The target was a bacterial acylphosphatase.

Target sequence: MKIRRHYYFSGMVQGVGFRWRAEQIAKMLGIAGWVRNMSDGRVEMEAQAEASVLENMVNLLERQSFIQIDGIECAEIPLETQSHYFYVRH

Starting nanobody, numbered sequentially rather than by an antibody scheme: DVQLVESGGGLVQPGGSLRLSCAYSGSGLRILSVDWYRQAPGKERELVAGINADPRAPADSTNYADSVKGRFTISRDSAKNTVYLQMNSLKPEDTAVYYCNARFTGGGWWYMYWGQGTQVTVSS

In silico complex, binder last:
């Protein structure tokens, strides 16, 4: 059962390869959505997959040596039936 | 907005004890869980113990890494907004920075935050 989540990541998350790594993880795990840097220094992401797959994505992001996530804020949002790939949004 | 403060670290001899505290605060948010992690130099961060910290739950659920079972005990004091890690029979292998990781909910959102860490050193 797929769900969709909207995330905000805080910490040392910009300029450290977060968006590139998120895209690589999403491609590997079959996750649809998008990721972008925010002007306030956070990273914003939407991701759609089964809950366990989304949890795995976040765990993999947390294990990246140059990324330091100090906080995650997220909410479940409606599914997007036409969301089939993961991309960097500007 | 949310604050997590670890305390209680220090230098202790092998076989000794320490109690770590994770004090949490955040207006309008309900605590769900607190986990303790540790990271030794050159090692990956690892889960040590976790607890259901929700004061509305009738019973706590705890879990422990195999390496600390029987020596460490996690507990909560909901009135003080604090989770404790009692560490007994400490070994040099327990030397690490210990972090609390707390999850909250409010307004249809879920929140996860890391504390800044407290150093535990077990050495003679």
């Amino acid at each position: 059962m797929k769900i969709r989540r909207h995330y905000y990541f805080s910490g040392m998350v910009q300029g450290v390869g977060f968006r590139w790594r998120a895209e690589q993880i999403a491609k590997m795990l079959g996750i649809a959505g998008w990721v972008r840097n925010m002007s306030d220094g956070r990273v914003e992401m939407e991701a759609q997959a089964e809950a366990s797959v989304l949890e795995n994505m976040v765990n993999l992001l947390e294990r990246q040596s140059f990324i330091q996530i100090d906080g995650i804020e997220c909410a479940e949002i409606p599914l997007e039936t036409q969301s089939h790939y993961f991309y960097v949004r500007h | 907005d949310v604050q997590l403060v670890e305390s209680g670290g220090g230098l202790v001899q092998p076989g000794g004890s320490l109690r770590l505290s994770c004090a949490y605060s955040g207006s309008g948010l309900r605590i769900l869980s607190v986990d303790w992690y540790r990271q030794a130099p050159g090692k990956e961060r690892e889960l040590v113990a976790g607890i259901n910290a929700d004061p509305r739950a009738p019973a706590d659920s705890t879990n422990y890494a195999d390496s600390v079972k029987g020596r460490f005990t996690i507990s909560r004091d909901s009135a003080k907004n604090t989770v404790y890690l009692q560490m007994n029979s400490l070994k040099p292998e327990d030397t690490a920075v210990y972090y609390c990781n707390a999850r909250f909910t409010g307004g249809g959102w879920w929140y996860m935050y890391w504390g800044q860490g407290t150093q535990v050193t077990v050495s003679s």

All structures and binding outcomes here are computational predictions, untested by experiment.

Trial 1 combined A53L and R56S in CDR2 with G106S in CDR3, replacing residues that had no steady contact with the target. Judged against the parent, here the starting design, the substitutions conferred greatly diminished predicted binding. The variant could not be placed reliably on the target, a result the contacts did not explain.

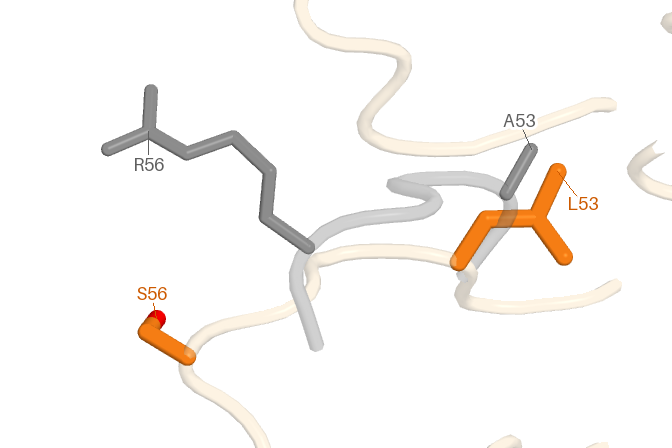
A53L and R56S, with no target residue near enough to draw; close-ups show old side chains in gray, new ones in orange and target residues in blue. In every panel, a dashed line is a polar contact in that particular model; the description keeps to bonds found in a majority of the models.

Trial 2 made W109I, Y111D and Y113R in CDR3. W109 had rested against Y8, E73, C74 and A75 on the target's strands. Y111 lay against target E73, while Y113 contacted target G71 and E73 and hydrogen-bonded to the latter. The prediction was a large regression from the parent. No dependable pose emerged, perhaps because three aromatic surfaces were lost together.

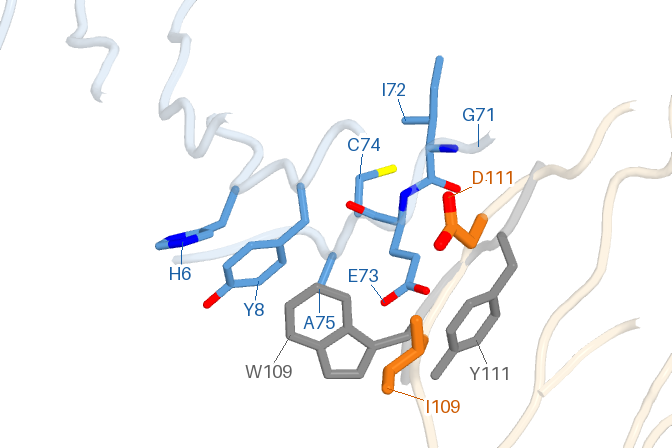
W109I and Y111D overlaid on the parent's pose, near target Y8, E73, C74 and A75.

Trial 3 paired G108A, at a CDR3 glycine that grazed target A75, with Y111R, at the tyrosine against target E73. The variant was predicted to be a severely impaired binder. Its placement was uncertain, although arginine might have been expected to pair with the glutamate.

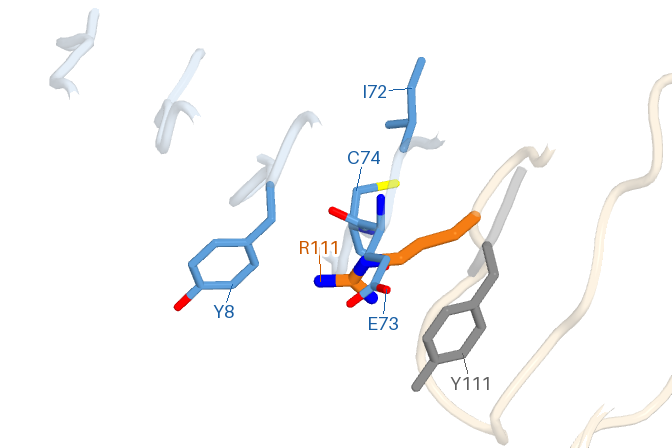
Y111R overlaid on the parent's pose, near target Y8, I72, E73 and C74.

Trial 4 replaced the same two residues, beside target A75 and E73, through G108D and Y111K. These conferred much weaker predicted binding than the parent's. Again no pose could be trusted, suggesting that a positive charge near E73 could not make up for what had been lost.

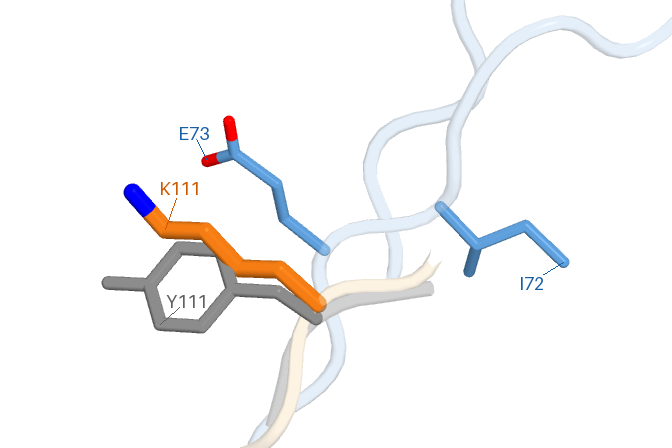
Y111K beside target I72 and E73.

Trial 5 introduced G108V, Y111N and Y113W, altering the glycine near target A75 and both tyrosines on target E73. Modelled binding fell far below that of the parent. The complex was poorly defined. Tryptophan kept position 113 aromatic but lacked the tyrosine hydroxyl, one of several possible causes.

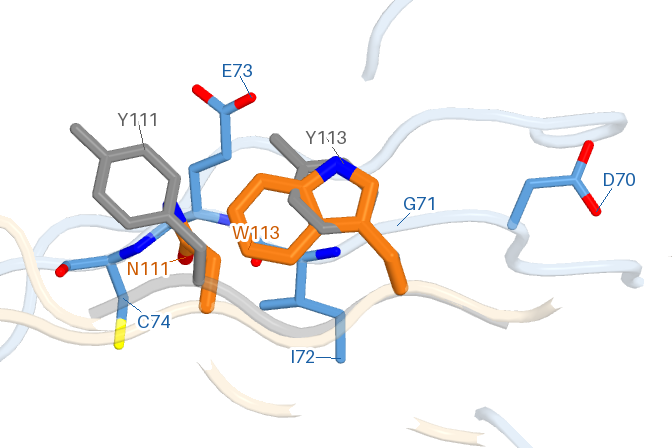
Y113W and Y111N overlaid on the parent's pose, along target D70 to C74.

Trial 6 combined W109I, W110I and Y111R. Between them, the old side chains had covered target Y8 and E73 to E76, and W110 formed a backbone hydrogen bond with target C74. The computed verdict was a greatly impaired binder. No reliable binding mode remained. Isoleucine is hydrophobic, but may have been a poor stand-in for the broad, flat tryptophans.

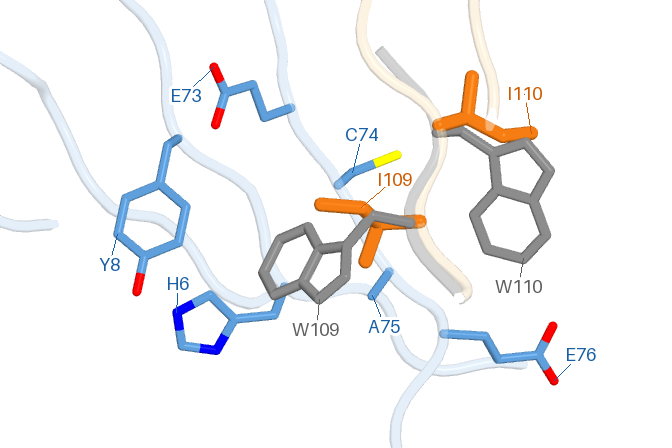
W110I and W109I overlaid on the parent's pose, near target Y8 and E73 to E76.

Trial 7 made G108R, W110H and Y111S, at residues that had touched target A75, C74 to E76, and E73, respectively. The set conferred sharply diminished predicted binding. The nanobody had no well-defined position, possibly because this stretch of CDR3 had become too polar.

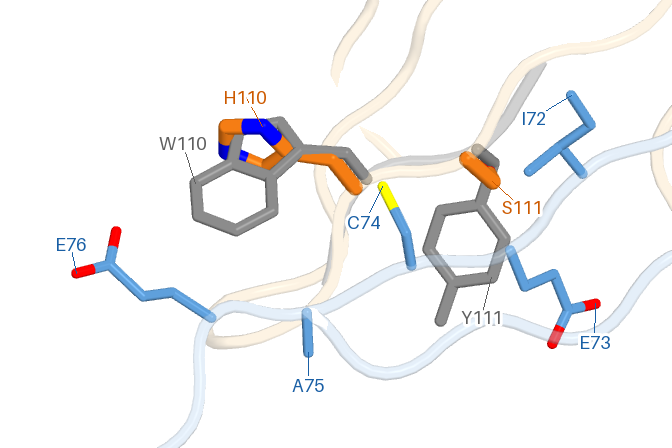
W110H and Y111S beside target I72 to E76.

Trial 8 paired W110F with Y111L, replacing the tryptophan along target C74 to E76 and the tyrosine against target E73. The prediction was an improvement, and the variant became the parent. F110 kept the backbone hydrogen bond to C74 but gave up the tryptophan's packing, while L111 still lay against E73. That packing was apparently dispensable, and leucine could stand in for the ring at 111. The contacts did not explain the gain, and neither substitution was tested alone.

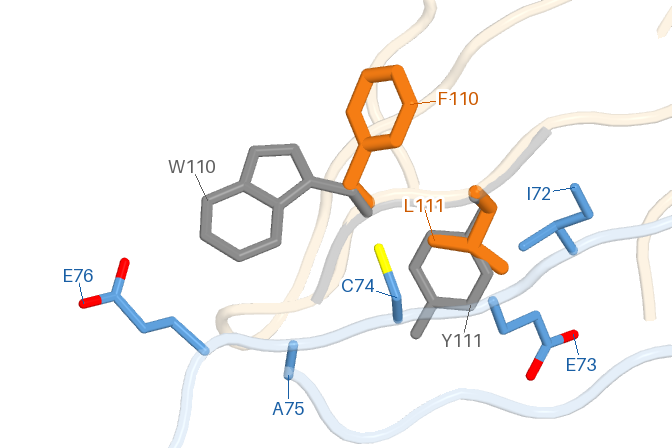
W110F and Y111L beside target I72 to E76.

Trial 9 introduced G108L, M112R and Y113N. G108 now grazed target C74 and A75, M112 in CDR3 lay against target I72 and shared a backbone hydrogen bond with it, and Y113 contacted target G71 and E73. The variant was predicted to be a far poorer binder than the parent. It lacked a credible pose, plausibly reflecting a charge placed beside nonpolar I72 or the loss of the Y113 ring.

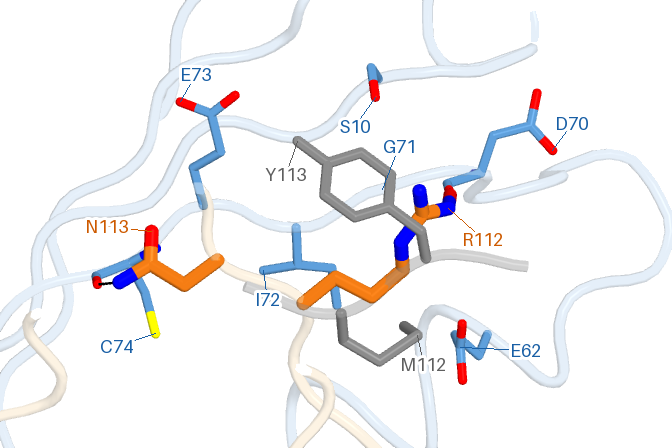
M112R and Y113N near target E62 and D70 to C74.

Trial 10 combined W109Y, L111F and Y113N, changing three residues that touched target E73, of which W109 also reached target Y8, C74 and A75. Relative to the parent, these conferred greatly reduced predicted binding. The pose was unresolved. The first two changes were chemically mild, so suspicion fell on Y113N, though it was not isolated.

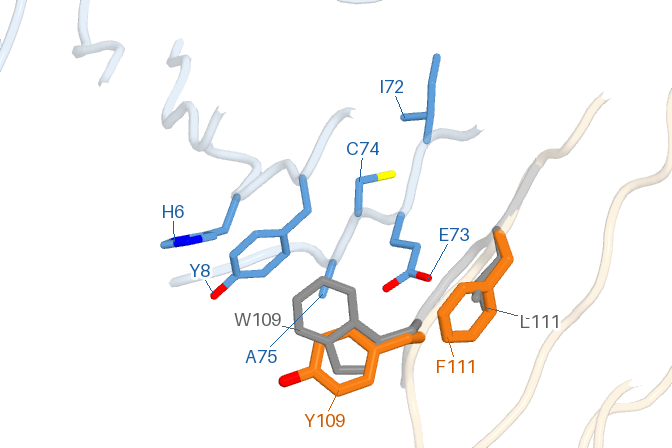
W109Y and L111F overlaid on the parent's pose, near target Y8 and I72 to A75.

Trial 11 made F110H and L111E, at the residue backbone-bonded to target C74 and the one resting on target E73. The modelled result was a steep regression. No dependable complex was obtained. A glutamate at 111 might have repelled E73, although histidine at 110 had also appeared in the unsuccessful trial 7.

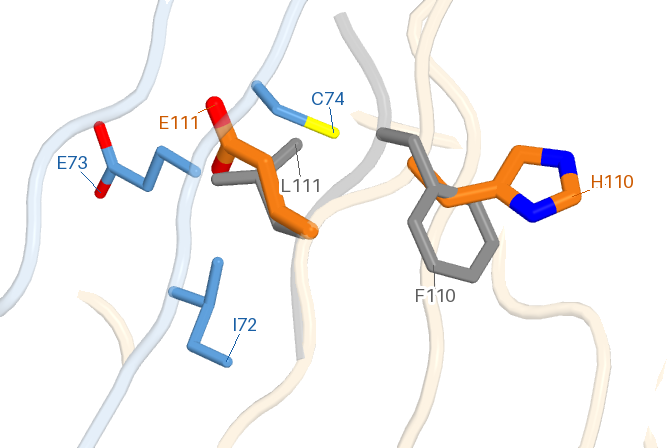
F110H and L111E overlaid on the parent's pose, near target I72, E73 and C74.

Trial 12 paired L111G with Y113F. Both old residues had lain against target E73, and Y113 also hydrogen-bonded to it. The computed verdict was a heavily impaired binder. Its placement was unreliable, perhaps because removing the leucine side chain and the tyrosine hydroxyl weakened the hold on E73 twice over.

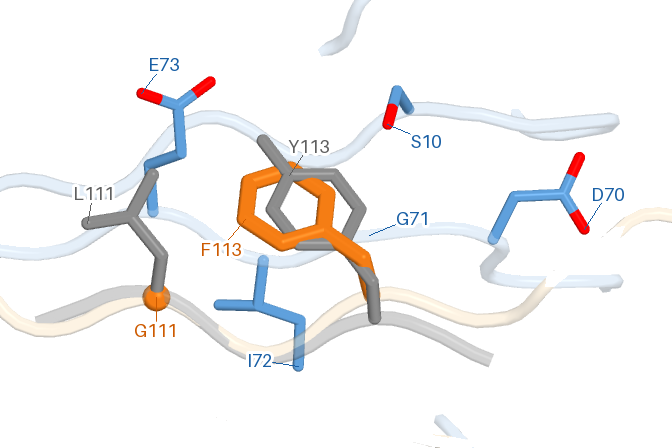
Y113F and L111G near target S10 and D70 to E73.

Trial 13 introduced M112F and Y113H, replacing the methionine on target I72 and the tyrosine on target G71 and E73. The pair conferred far weaker predicted binding than the parent's. No pose was well supported. Phenylalanine may have been too bulky, or histidine too short to reproduce the tyrosine's hydrogen bond.

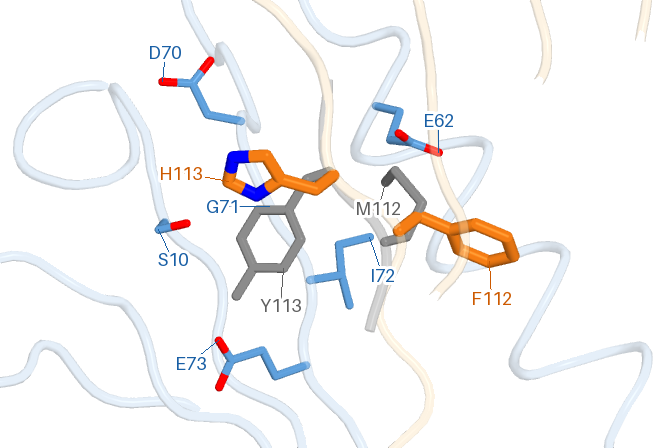
M112F and Y113H overlaid on the parent's pose, near target E62 and D70 to E73.

Trial 14 made M112W and Y113R, at the same residues along target G71 to E73. The prediction was a large step back from the parent. The binding mode was again undefined. As in trial 2, an arginine offered to E73 did not rescue a variant lacking Y113, and the large tryptophan may have added crowding.

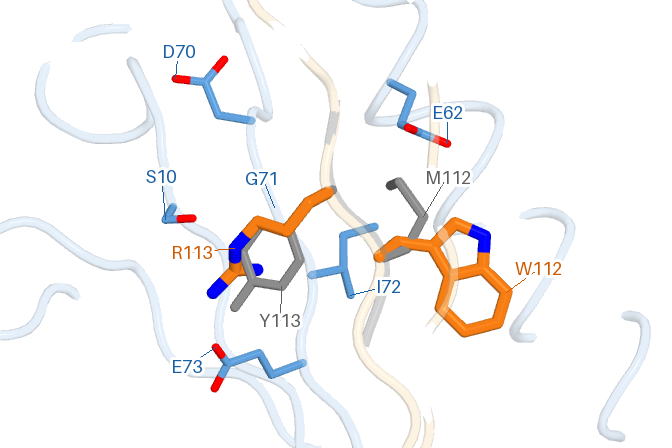
M112W and Y113R overlaid on the parent's pose, near target E62 and D70 to E73.

Trial 15 combined G106S, L111Y and M112I. G106 had no steady target contact, L111 rested on target E73, and M112 lay against target I72. The variant was predicted to be an improved binder and became the parent. S106 also made no steady contact, the restored Y111 lay against E73, and I112 kept both the packing and the backbone hydrogen bond with I72. Isoleucine favors an extended backbone and may have steadied the pairing with the target strand, but the credit could not be divided among the three. G106S was evidently not enough by itself to explain trial 1.

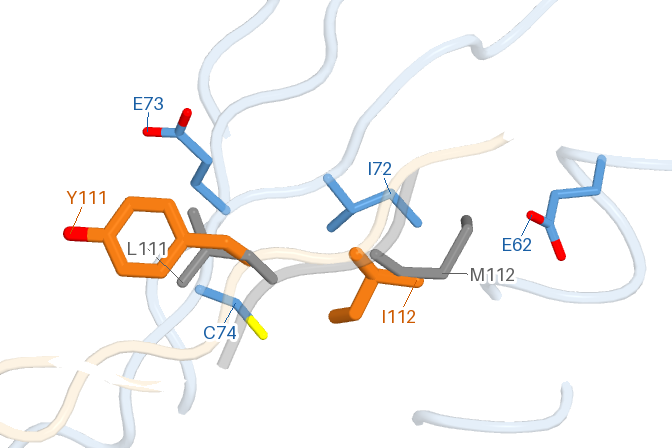
M112I and L111Y near target E62, I72, E73 and C74.

Trial 16 paired G108N, at the glycine grazing target C74 and A75, with Y111V, at the tyrosine on target E73. Judged against the parent, these conferred greatly diminished predicted binding. The variant could not be positioned with confidence. Valine may have been too short to cover E73 as tyrosine and leucine had.

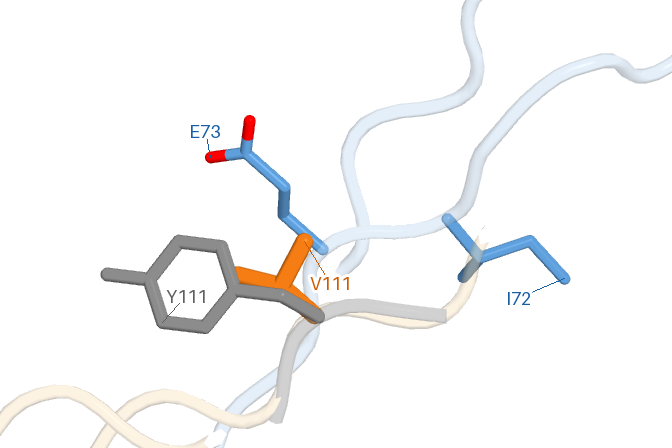
Y111V beside target I72 and E73.

Trial 17 made G108N, Y111L and I112H, at residues touching target C74 and A75, E73, and I72, respectively. The modelled result was a regression from the parent, though a pose was retained. N108 still grazed C74 and A75, and L111 lay against E73. H112 kept the backbone hydrogen bond but lost the packing against I72, a plausible cause of the decline. The survival of a pose with N108 also pointed to valine as the larger problem in trial 16.

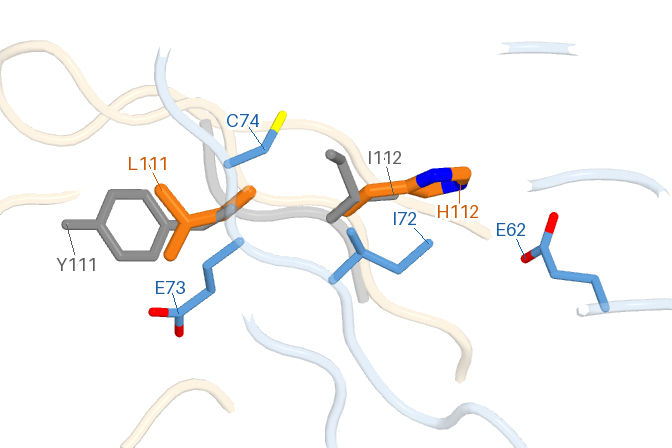
I112H and Y111L near target E62, I72, E73 and C74.

Trial 18 combined R56L, at a CDR2 residue without steady target contact, and I112S, at the isoleucine on target I72. The computed verdict was an impaired binder. L56 likewise made no steady contact, and S112 preserved the backbone hydrogen bond but no longer lay against I72. Together with trial 17, this suggested that nonpolar side-chain contact at 112 added something the backbone could not supply.

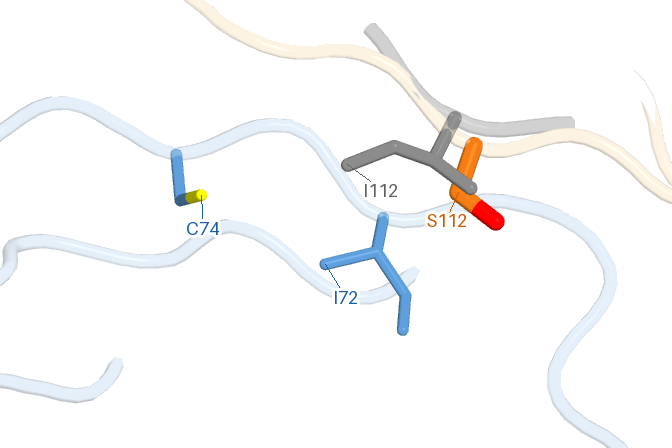
I112S beside target I72 and C74.

The best design overall came from trial 15 and differed from the start by G106S, W110F and M112I. Its predicted binding was far better than the starting design's, with moderate confidence in the modelled interface.

Final sequence: DVQLVESGGGLVQPGGSLRLSCAYSGSGLRILSVDWYRQAPGKERELVAGINADPRAPADSTNYADSVKGRFTISRDSAKNTVYLQMNSLKPEDTAVYYCNARFTSGGWFYIYWGQGTQVTVSS

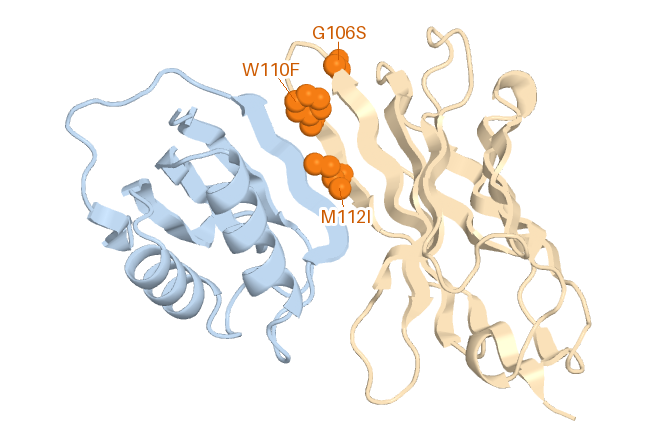
The final complex, with the target in pale blue, the binder in pale orange and side chains that differ from the start as orange spheres.

Overall, the predictions favored a binder running alongside the target strand from D70 to A75, with backbone hydrogen bonds from binder F110, I112 and W114 to target C74, I72 and D70, respectively. In the final model, framework residues also reached a target helix, with W114 hydrogen-bonding to E62 and E44 forming a salt bridge with R63. Neither framework position was varied.

The favored binder side chains were tryptophan at 109, covering target Y8 and E73 to A75, and phenylalanine at 110. Position 111 suited tyrosine or leucine against target E73, and position 112 a medium-sized aliphatic residue such as isoleucine against target I72. Tyrosine at 113 supplied both packing and a hydrogen bond to E73. Every variant that replaced G108, W109 or Y113 was predicted to bind worse, although substitutions always came in groups, so individual roles remain inferences. The predictions argued against small or charged residues at 111 and polar or bulky aromatic residues at 112, and they gave no support to trading either tyrosine for a basic residue aimed at E73.